# Nanobody swaps against an IrrE N-terminal-like domain

The target is an IrrE N-terminal-like domain-containing protein from Microbacteriaceae.

Target sequence: MTKPGGYNPFEHAERLGIQIVYRRLTTSNGLWVPDLHAIFLQPRMRAVHERSVLAHELGHACLGHRHSTPKLERQADHFAARHLIDPQHLDYVRRTSSDPNVWANEVGVTLNLLEVFLKSA

Starting nanobody, numbered sequentially along the chain: EVQLVESGGGLVQPGGSLTLSCAASGFTFSKYEMAWYRQAPGKKRELVAGVLPNGIAYYMDSVKGRFTISRDNAKNSVYLQMNSLRAEDTAVYYCAAITLYPTPSVYWGQGTLVTVSS

Folding the sequences together gives this model.
Amino acid sequence: MTKPGGYNPFEHAERLGIQIVYRRLTTSNGLWVPDLHAIFLQPRMRAVHERSVLAHELGHACLGHRHSTPKLERQADHFAARHLIDPQHLDYVRRTSSDPNVWANEVGVTLNLLEVFLKSA
Amino acid sequence: EVQLVESGGGLVQPGGSLTLSCAASGFTFSKYEMAWYRQAPGKKRELVAGVLPNGIAYYMDSVKGRFTISRDNAKNSVYLQMNSLRAEDTAVYYCAAITLYPTPSVYWGQGTLVTVSS
């Protein structure tokens, strides 16, 4: 069960004054562009995927990243997982299913972010 | 040396039209995404419209249907046709050349002032 008032990455972007721009991307589904103070998003993603991608890009913004390396990508993933996943909700879902795809769907994140969360715990 | 030079700004009445132009040099223009940004007094610079190398355009909701961005790769130029202008469109308009990969970077022009006032 998701807690009331959970993390909303669209509201977070608004508070930071970050413009969200939908346009086709060729190598990723999202991109933080610090010189534009904007996040570019692939159009027409499923809501769970879009939410996860946006939170990842906000990780880059909040952590002051200006480029991408494997380390910086892991930091942005960790940021997204920490903000999107309610540990109590995940604990409940894990008691009722053994399928990680079910867990990711129920907590509202991509499987990748769920795995990041579980490895950091 | 990268240069982006905007022109076409001026004073116009509400409901009027203007065309902004941006002449580019010092880089391979056909490989860059081009965009128009604007900055109103006391506000942050904001994206208005952009156009990909292949000519596909995108717009912020506040200007969609009123503004049209286009590019001419043979002339190394990008244009912003602004119709049905409103007072809130008053700003300095900046041309931007954007490359997203491998790492995003942006070149900026110096800006051209558009004033919409009766």
């Amino acid at each position: 069960m998701t807690k009331p008032g959970g993390y909303n990455p669209f509201e977070h972007a608004e508070r930071l004054g970050i413009q969200i721009v939908y346009r086709r991307l060729t190598t990723s589904n999202g991109l933080w562009v610090p010189d534009l103070h904007a996040i570019f998003l692939q159009p027409r993603m499923r809501a769970v995927h879009e939410r996860s991608v946006l939170a990842h890009e906000l990780g880059h913004a909040c952590l002051g990243h200006r480029h991408s390396t494997p380390k910086l990508e892991r930091q942005a993933d960790h940021f997204a997982a920490r903000h999107l996943i309610d540990p109590q909700h995940l604990d409940y879902v894990r008691r009722t299913s053994s399928d990680p795809n079910v867990w990711a769907n129920e907590v509202g994140v991509t499987l990748n972010l769920l795995e990041v969360f579980l490895k950091s715990a | 040396e990268v240069q982006l030079v905007e022109s076409g700004g001026g004073l116009v009445q509400p409901g009027g039209s203007l065309t902004l132009s941006c002449a580019a040099s010092g880089f391979t223009f056909s490989k860059y995404e081009m965009a128009w940004y604007r900055q109103a007094p006391g506000k942050k610079r904001e994206l208005v419209a952009g156009v990909l190398p292949n000519g596909i355009a995108y717009y912020m909701d506040s200007v969609k249907g009123r503004f049209t961005i286009s590019r001419d790769n043979a002339k190394n130029s990008v244009y912003l046709q602004m119709n049905s202008l409103r007072a809130e469109d008053t700003a300095v308009y900046y041309c931007a050349a954007i490359t997203l990969y491998p790492t995003p970077s942006v070149y900026w022009g110096q800006g051209t002032l558009v004033t919409v006032s009766s």

All complexes are modelled, and all binding outcomes are predicted from them rather than measured.

## CDR1 and CDR2 at the target's arginines

The first mutant carries L52->E, N54->D, Y101->E and T103->P. In the starting nanobody, the initial reference, L52 grazes target R23, N54 has no steady partner, Y101 hydrogen-bonds to target T27 and T103 rests on target H67. Engineered into the reference, the swaps roughly preserve predicted binding and are not kept. E52 and D54 form salt bridges with target R24, perhaps offsetting the lost T27 and H67 contacts.

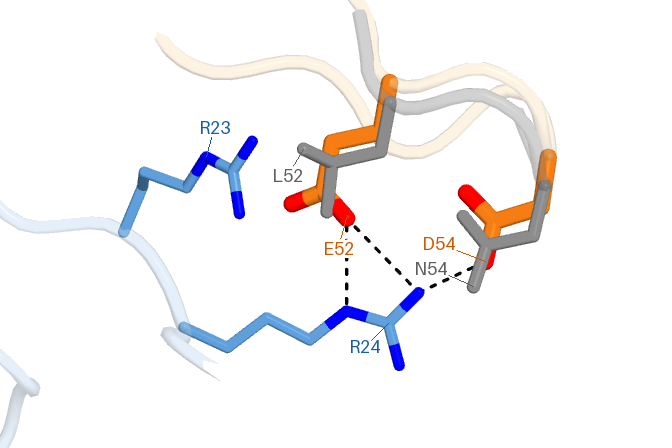
L52->E and N54->D near target R23 and R24, with old side chains gray, new ones orange and target residues blue. Only one of the repeated predictions is pictured each time, with dashes for its possible hydrogen bonds; only those that persist from model to model count as bonds in the text.

E33->D shortens the CDR1 acid paired with target R23. Placed in the reference, it shifts predicted binding favorably and is carried forward. The salt bridge persists, binder L52 and L100 now pack against that arginine, and binder Y58 reaches target F40, while CDR3 contacts with target H67 and D35 lapse. The shorter acid may draw its neighbors closer to the arginine.

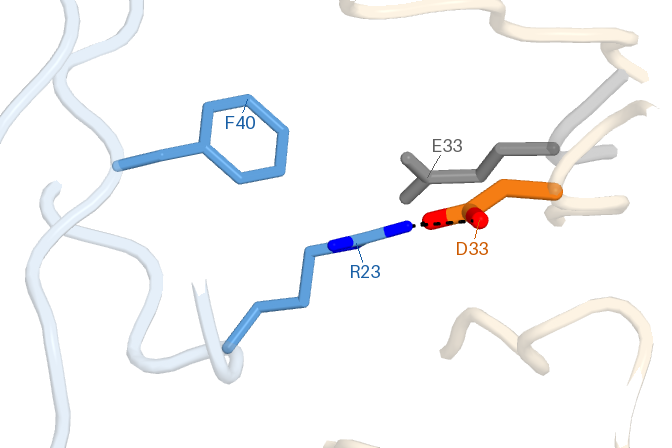
E33->D beside target R23 and F40.

## CDR3 and its surroundings

Here L100->E is examined, replacing a leucine that lies against target R23, L31 and F40. Predicted binding is greatly diminished, and the swap is dropped. The model finds no reliable pose, probably because burying a charge against leucine and phenylalanine is costly even with an arginine nearby.

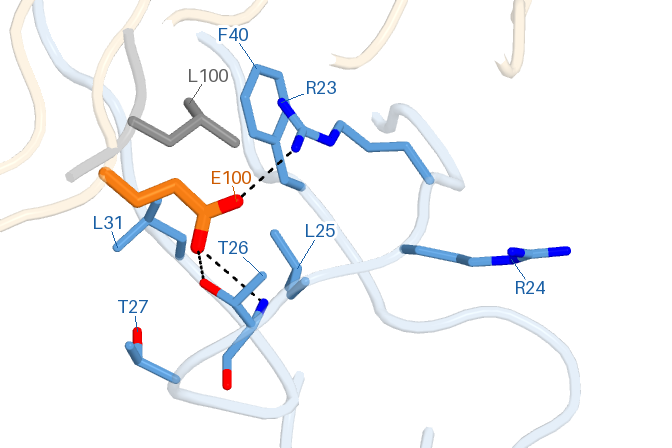
L100->E among target R23, L31, F40 and neighbors.

The next mutant combines D33->S, Y58->Q, I98->W and L100->P. Between them, the old residues bridge to target R23 and cover target V21, L31, L36 and F40. Built into the reference, the swaps sharply loosen predicted binding and are discarded. The binder cannot be placed with confidence. Losing the acid and reshaping the nonpolar contacts could both contribute.

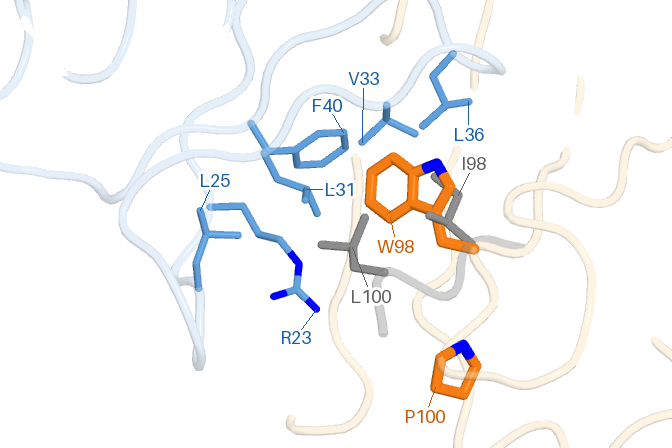
L100->P and I98->W, laid onto the reference pose, near target L31, V33, L36 and F40.

P102->G alters a loop residue with no lasting target contact. In the reference, it leaves predicted binding about where it was, so proline stays. Glycine finds no partner either, and binder Y101 loses a hydrogen bond to the target T26 backbone at little apparent cost.

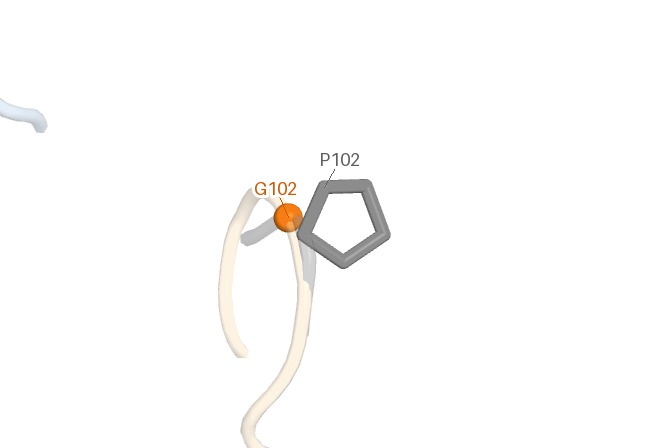
P102->G, with no target residue close enough to draw.

Next comes P104->V, where proline sits against target L31 and V33. Predicted binding is enhanced, and this mutant becomes the reference. Valine keeps only the V33 contact, and binder Y37, L47 and Y58 lose packing on target L36, V21 and F40, respectively. The contacts do not explain the gain, though removing the proline ring may relax the loop.

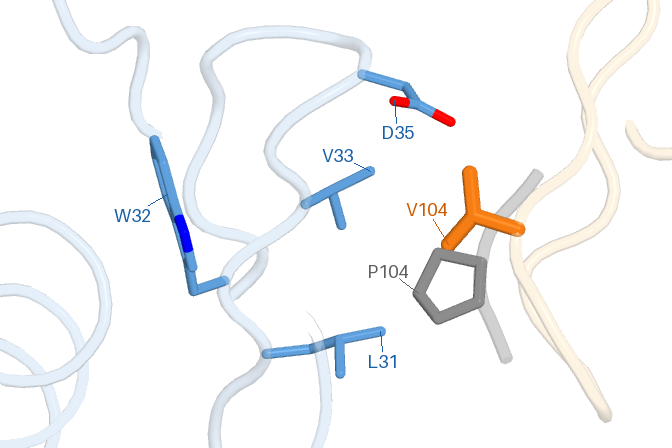
P104->V near target L31, W32, V33 and D35.

S30->I, N54->D, Y101->E and V106->I arrive together. Binder S30 and N54 have no steady partners, Y101 touches target T27 and the T26 backbone, and V106 leans on target L36. Engineered into the reference, the swaps tighten predicted binding, and all are kept. D54 forms a salt bridge with target R24, while E101 packs against target L25 and T26 and hydrogen-bonds along T26 to S28. I106 stays on target L36, I30 remains free, and binder Y37 and L47 regain their packing. Acids suit both arginine and a loop rich in hydrogen-bond donors, but this mutant singles out no swap.

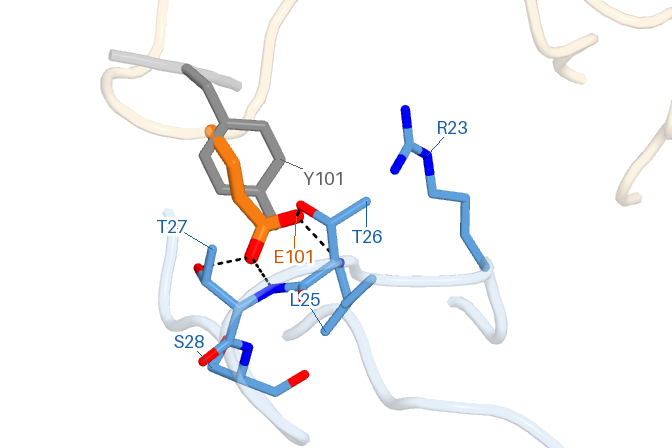
Y101->E beside target R23 and L25 to S28.

I56->T changes a CDR2 residue that only brushes target R24. Placed in the new reference, it leaves predicted binding essentially unmoved and is not adopted. Threonine's contact is just as slight, suggesting a peripheral position.

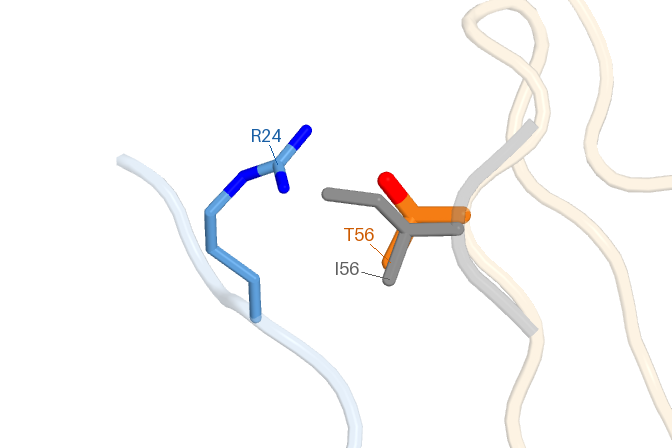
I56->T near target R24.

Here V104->P is examined, returning proline in place of the valine on target V33. Predicted binding is diminished, so valine stays. Proline touches the same residue, which again suggests that loop shape or flexibility makes the difference.

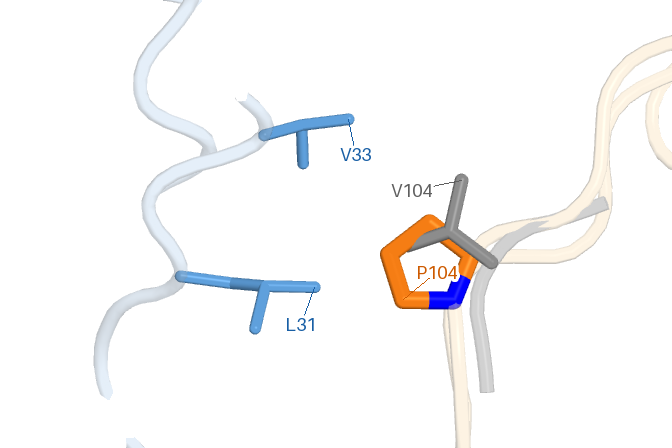
V104->P near target L31 and V33.

Another mutant joins D33->T, I56->Y, I98->L and L100->T. Binder D33 pairs with target R23, I56 skims target R24, and I98 and L100 cover target L31, L36 and F40. Introduced into the reference, the swaps greatly loosen predicted binding and are dropped. No dependable pose emerges. The threonines are plausible culprits, lacking aspartate's charge and leucine's nonpolar reach.

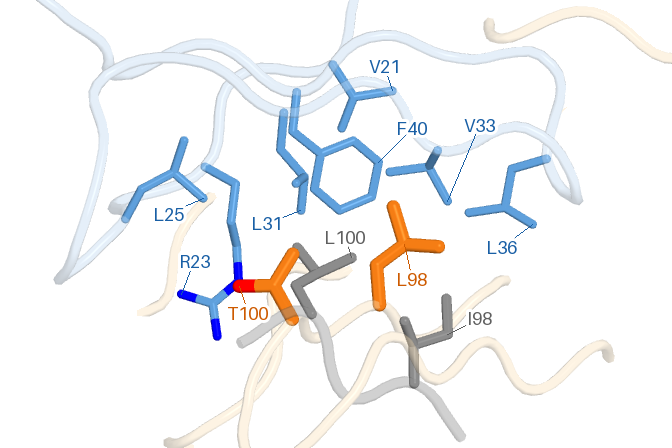
L100->T and I98->L near target R23, L31, L36 and F40.

E101->Y replaces the glutamate that hydrogen-bonds along target T26 to S28. Placed in the reference, it leaves predicted binding about level, and glutamate is retained. Tyrosine packs against target T26 and T27 and bonds to the T26 backbone. Glutamate's richer network thus seems dispensable, and the earlier gain more likely involves the swaps that accompanied it.

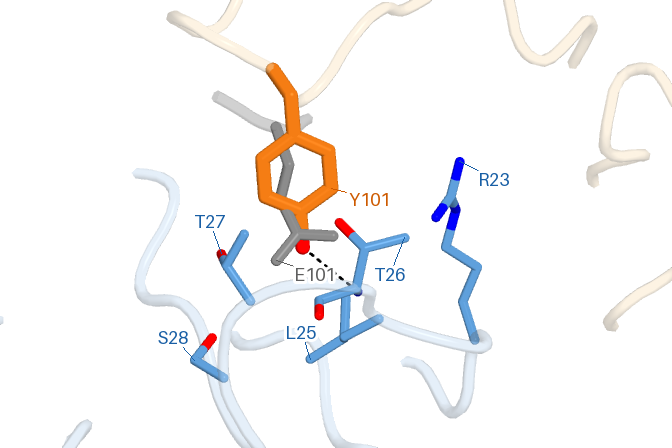
E101->Y beside target R23 and L25 to S28.

## Around target V21 to R24

Next is Y58->D, at a CDR2 tyrosine lying across target V21 and R23. Predicted binding is severely diminished, and the reference stands. Aspartate merely grazes target Y22. An acid near the arginine apparently cannot replace the ring's broad packing surface.

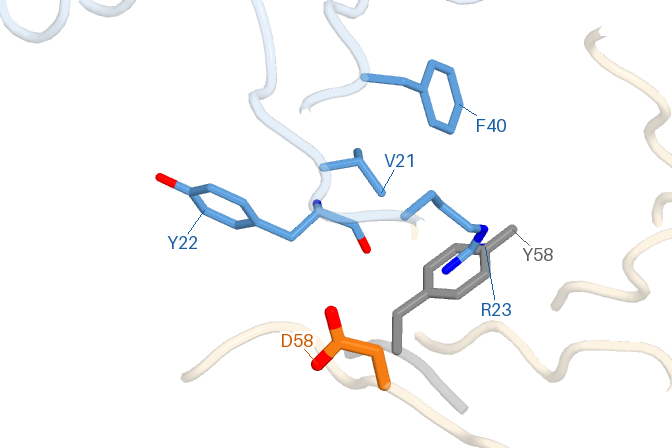
Y58->D near target V21, Y22, R23 and F40.

I56->S revisits the isoleucine at the edge of target R24. Engineered into the reference, it roughly preserves predicted binding and is set aside. Serine makes the same glancing contact, so nonpolar bulk seems unnecessary here.

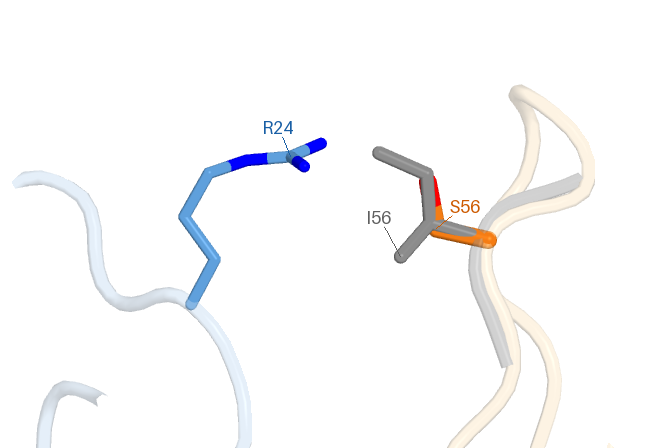
I56->S near target R24.

Y58->V puts a small hydrophobic side chain in place of the ring on target V21 and R23. In the reference, it shifts predicted binding unfavorably and is not kept. Valine only brushes target V21 and Y22, and binder L100 loses its packing on target R23. The penalty is smaller than with aspartate, suggesting that both nonpolar character and reach count.

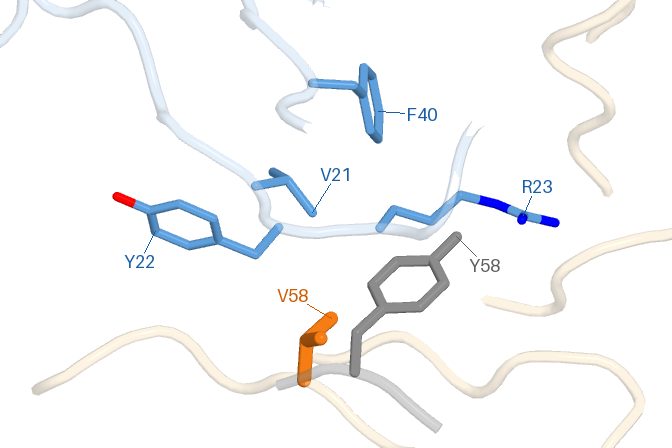
Y58->V near target V21, Y22, R23 and F40.

Here D33->N, Y58->N, L100->T and I106->R are examined together. The first three positions converge on target R23, and I106 rests on target L36. Predicted binding is greatly diminished, and none is kept. The model settles on no reliable pose, plausibly because charge pairing and hydrophobic packing are removed at once.

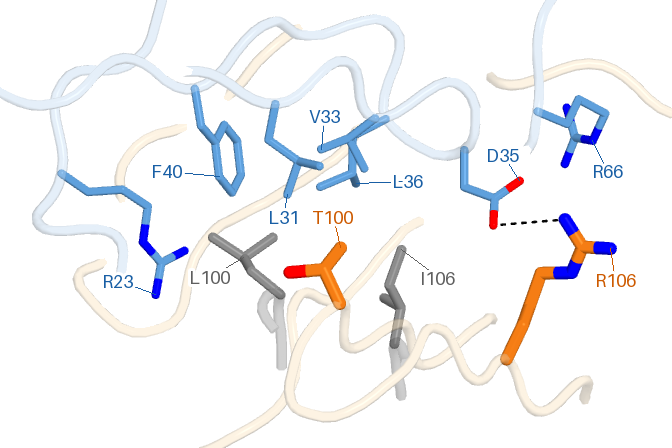
L100->T and I106->R near target R23, L31, D35, L36 and F40.

D33->Y exchanges the acid paired with target R23 for an aromatic ring. Built into the reference, it sharply loosens predicted binding, so aspartate stays. The binder shifts, Y33 settles on target L36 and F40, and binder L47 loses its backbone hydrogen bond to target Q19. The new contacts seem unable to make up for the lost salt bridge and original fit.

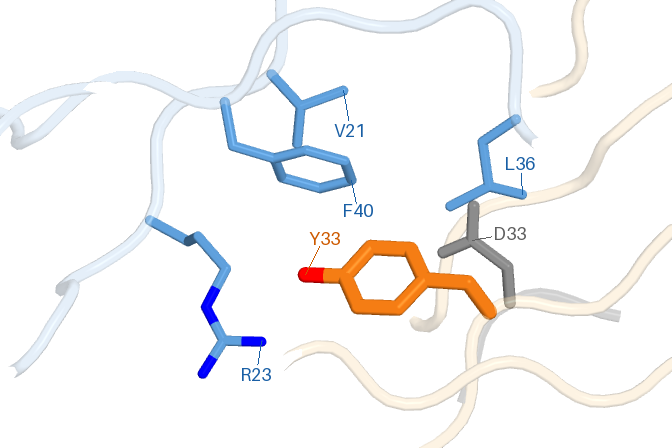
D33->Y, with the reference laid onto the mutant's pose, near target V21, R23, L36 and F40.

L52->E, I56->T, E101->A and S105->T come as a set. Binder L52 lies on target R23 and R24, I56 skims the latter, E101 bonds along target T26 to S28, and S105 has no steady partner. Placed in the reference, the swaps leave predicted binding about where it was and are not adopted. E52 still packs against target R23, A101 just reaches target T26, and neither new threonine holds a contact. Barring compensation among the swaps, the hydrogen bonds from position 101 again look optional.

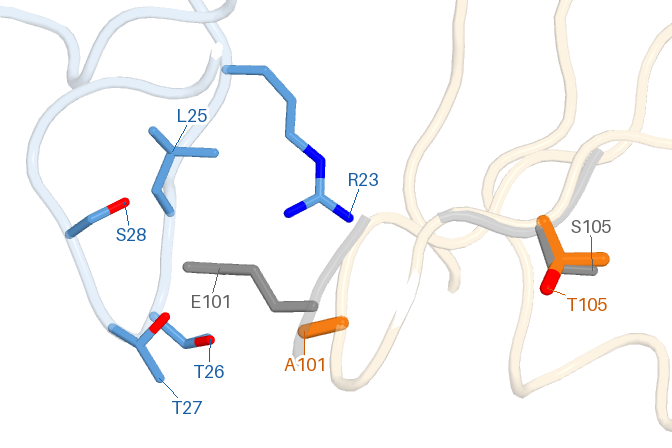
E101->A and S105->T, with target R23 and L25 to S28.

Here L52->F is examined, enlarging the leucine on target R23 and R24. Predicted binding is diminished, and leucine stays. Phenylalanine keeps only the R23 contact, while binder Y58 loses that arginine and binder L47 loses target Q19 and V21. The bulky ring may crowd its neighbors out of position.

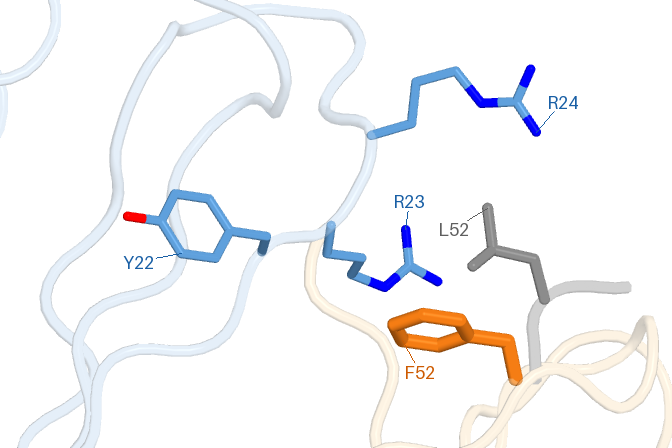
L52->F near target Y22, R23 and R24.

## The whole interface

The best design carries S30->I, E33->D, N54->D, Y101->E, P104->V and V106->I. It is predicted to bind far better than the start, with a confidently modelled interface.

Final sequence: EVQLVESGGGLVQPGGSLTLSCAASGFTFIKYDMAWYRQAPGKKRELVAGVLPDGIAYYMDSVKGRFTISRDNAKNSVYLQMNSLRAEDTAVYYCAAITLEPTVSIYWGQGTLVTVSS

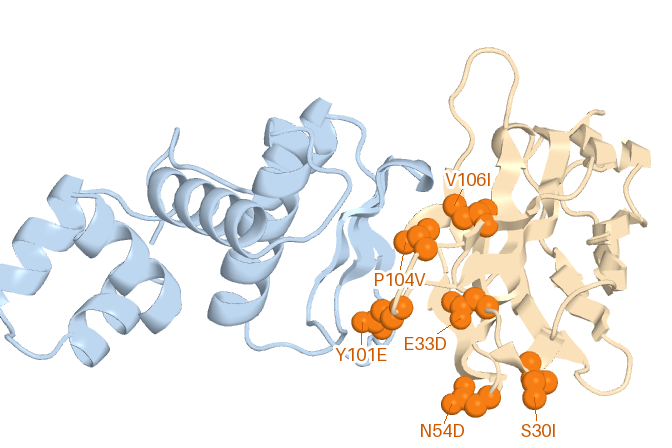
The final complex, with the target pale blue, the binder pale orange and side chains that differ from the start as orange spheres.

The predictions favor a binder that surrounds target R23 with a short acid at position 33, tyrosine at 58 and leucine at 100, the last two also covering target V21, L31 and F40. They prefer valine to proline at binder position 104, against target V33. In the model, binder Y37, I98, I106 and W108 gather around target L36, binder L47 holds target Q19 and V21, and binder D54 pairs with target R24, though none of these positions is tested alone. Binder positions 56, 101 and 102 appear tolerant. The predictions argue against a bulky ring at 33 or 52, a short side chain at 58, and an acid in place of the packing residues at 58 or 100.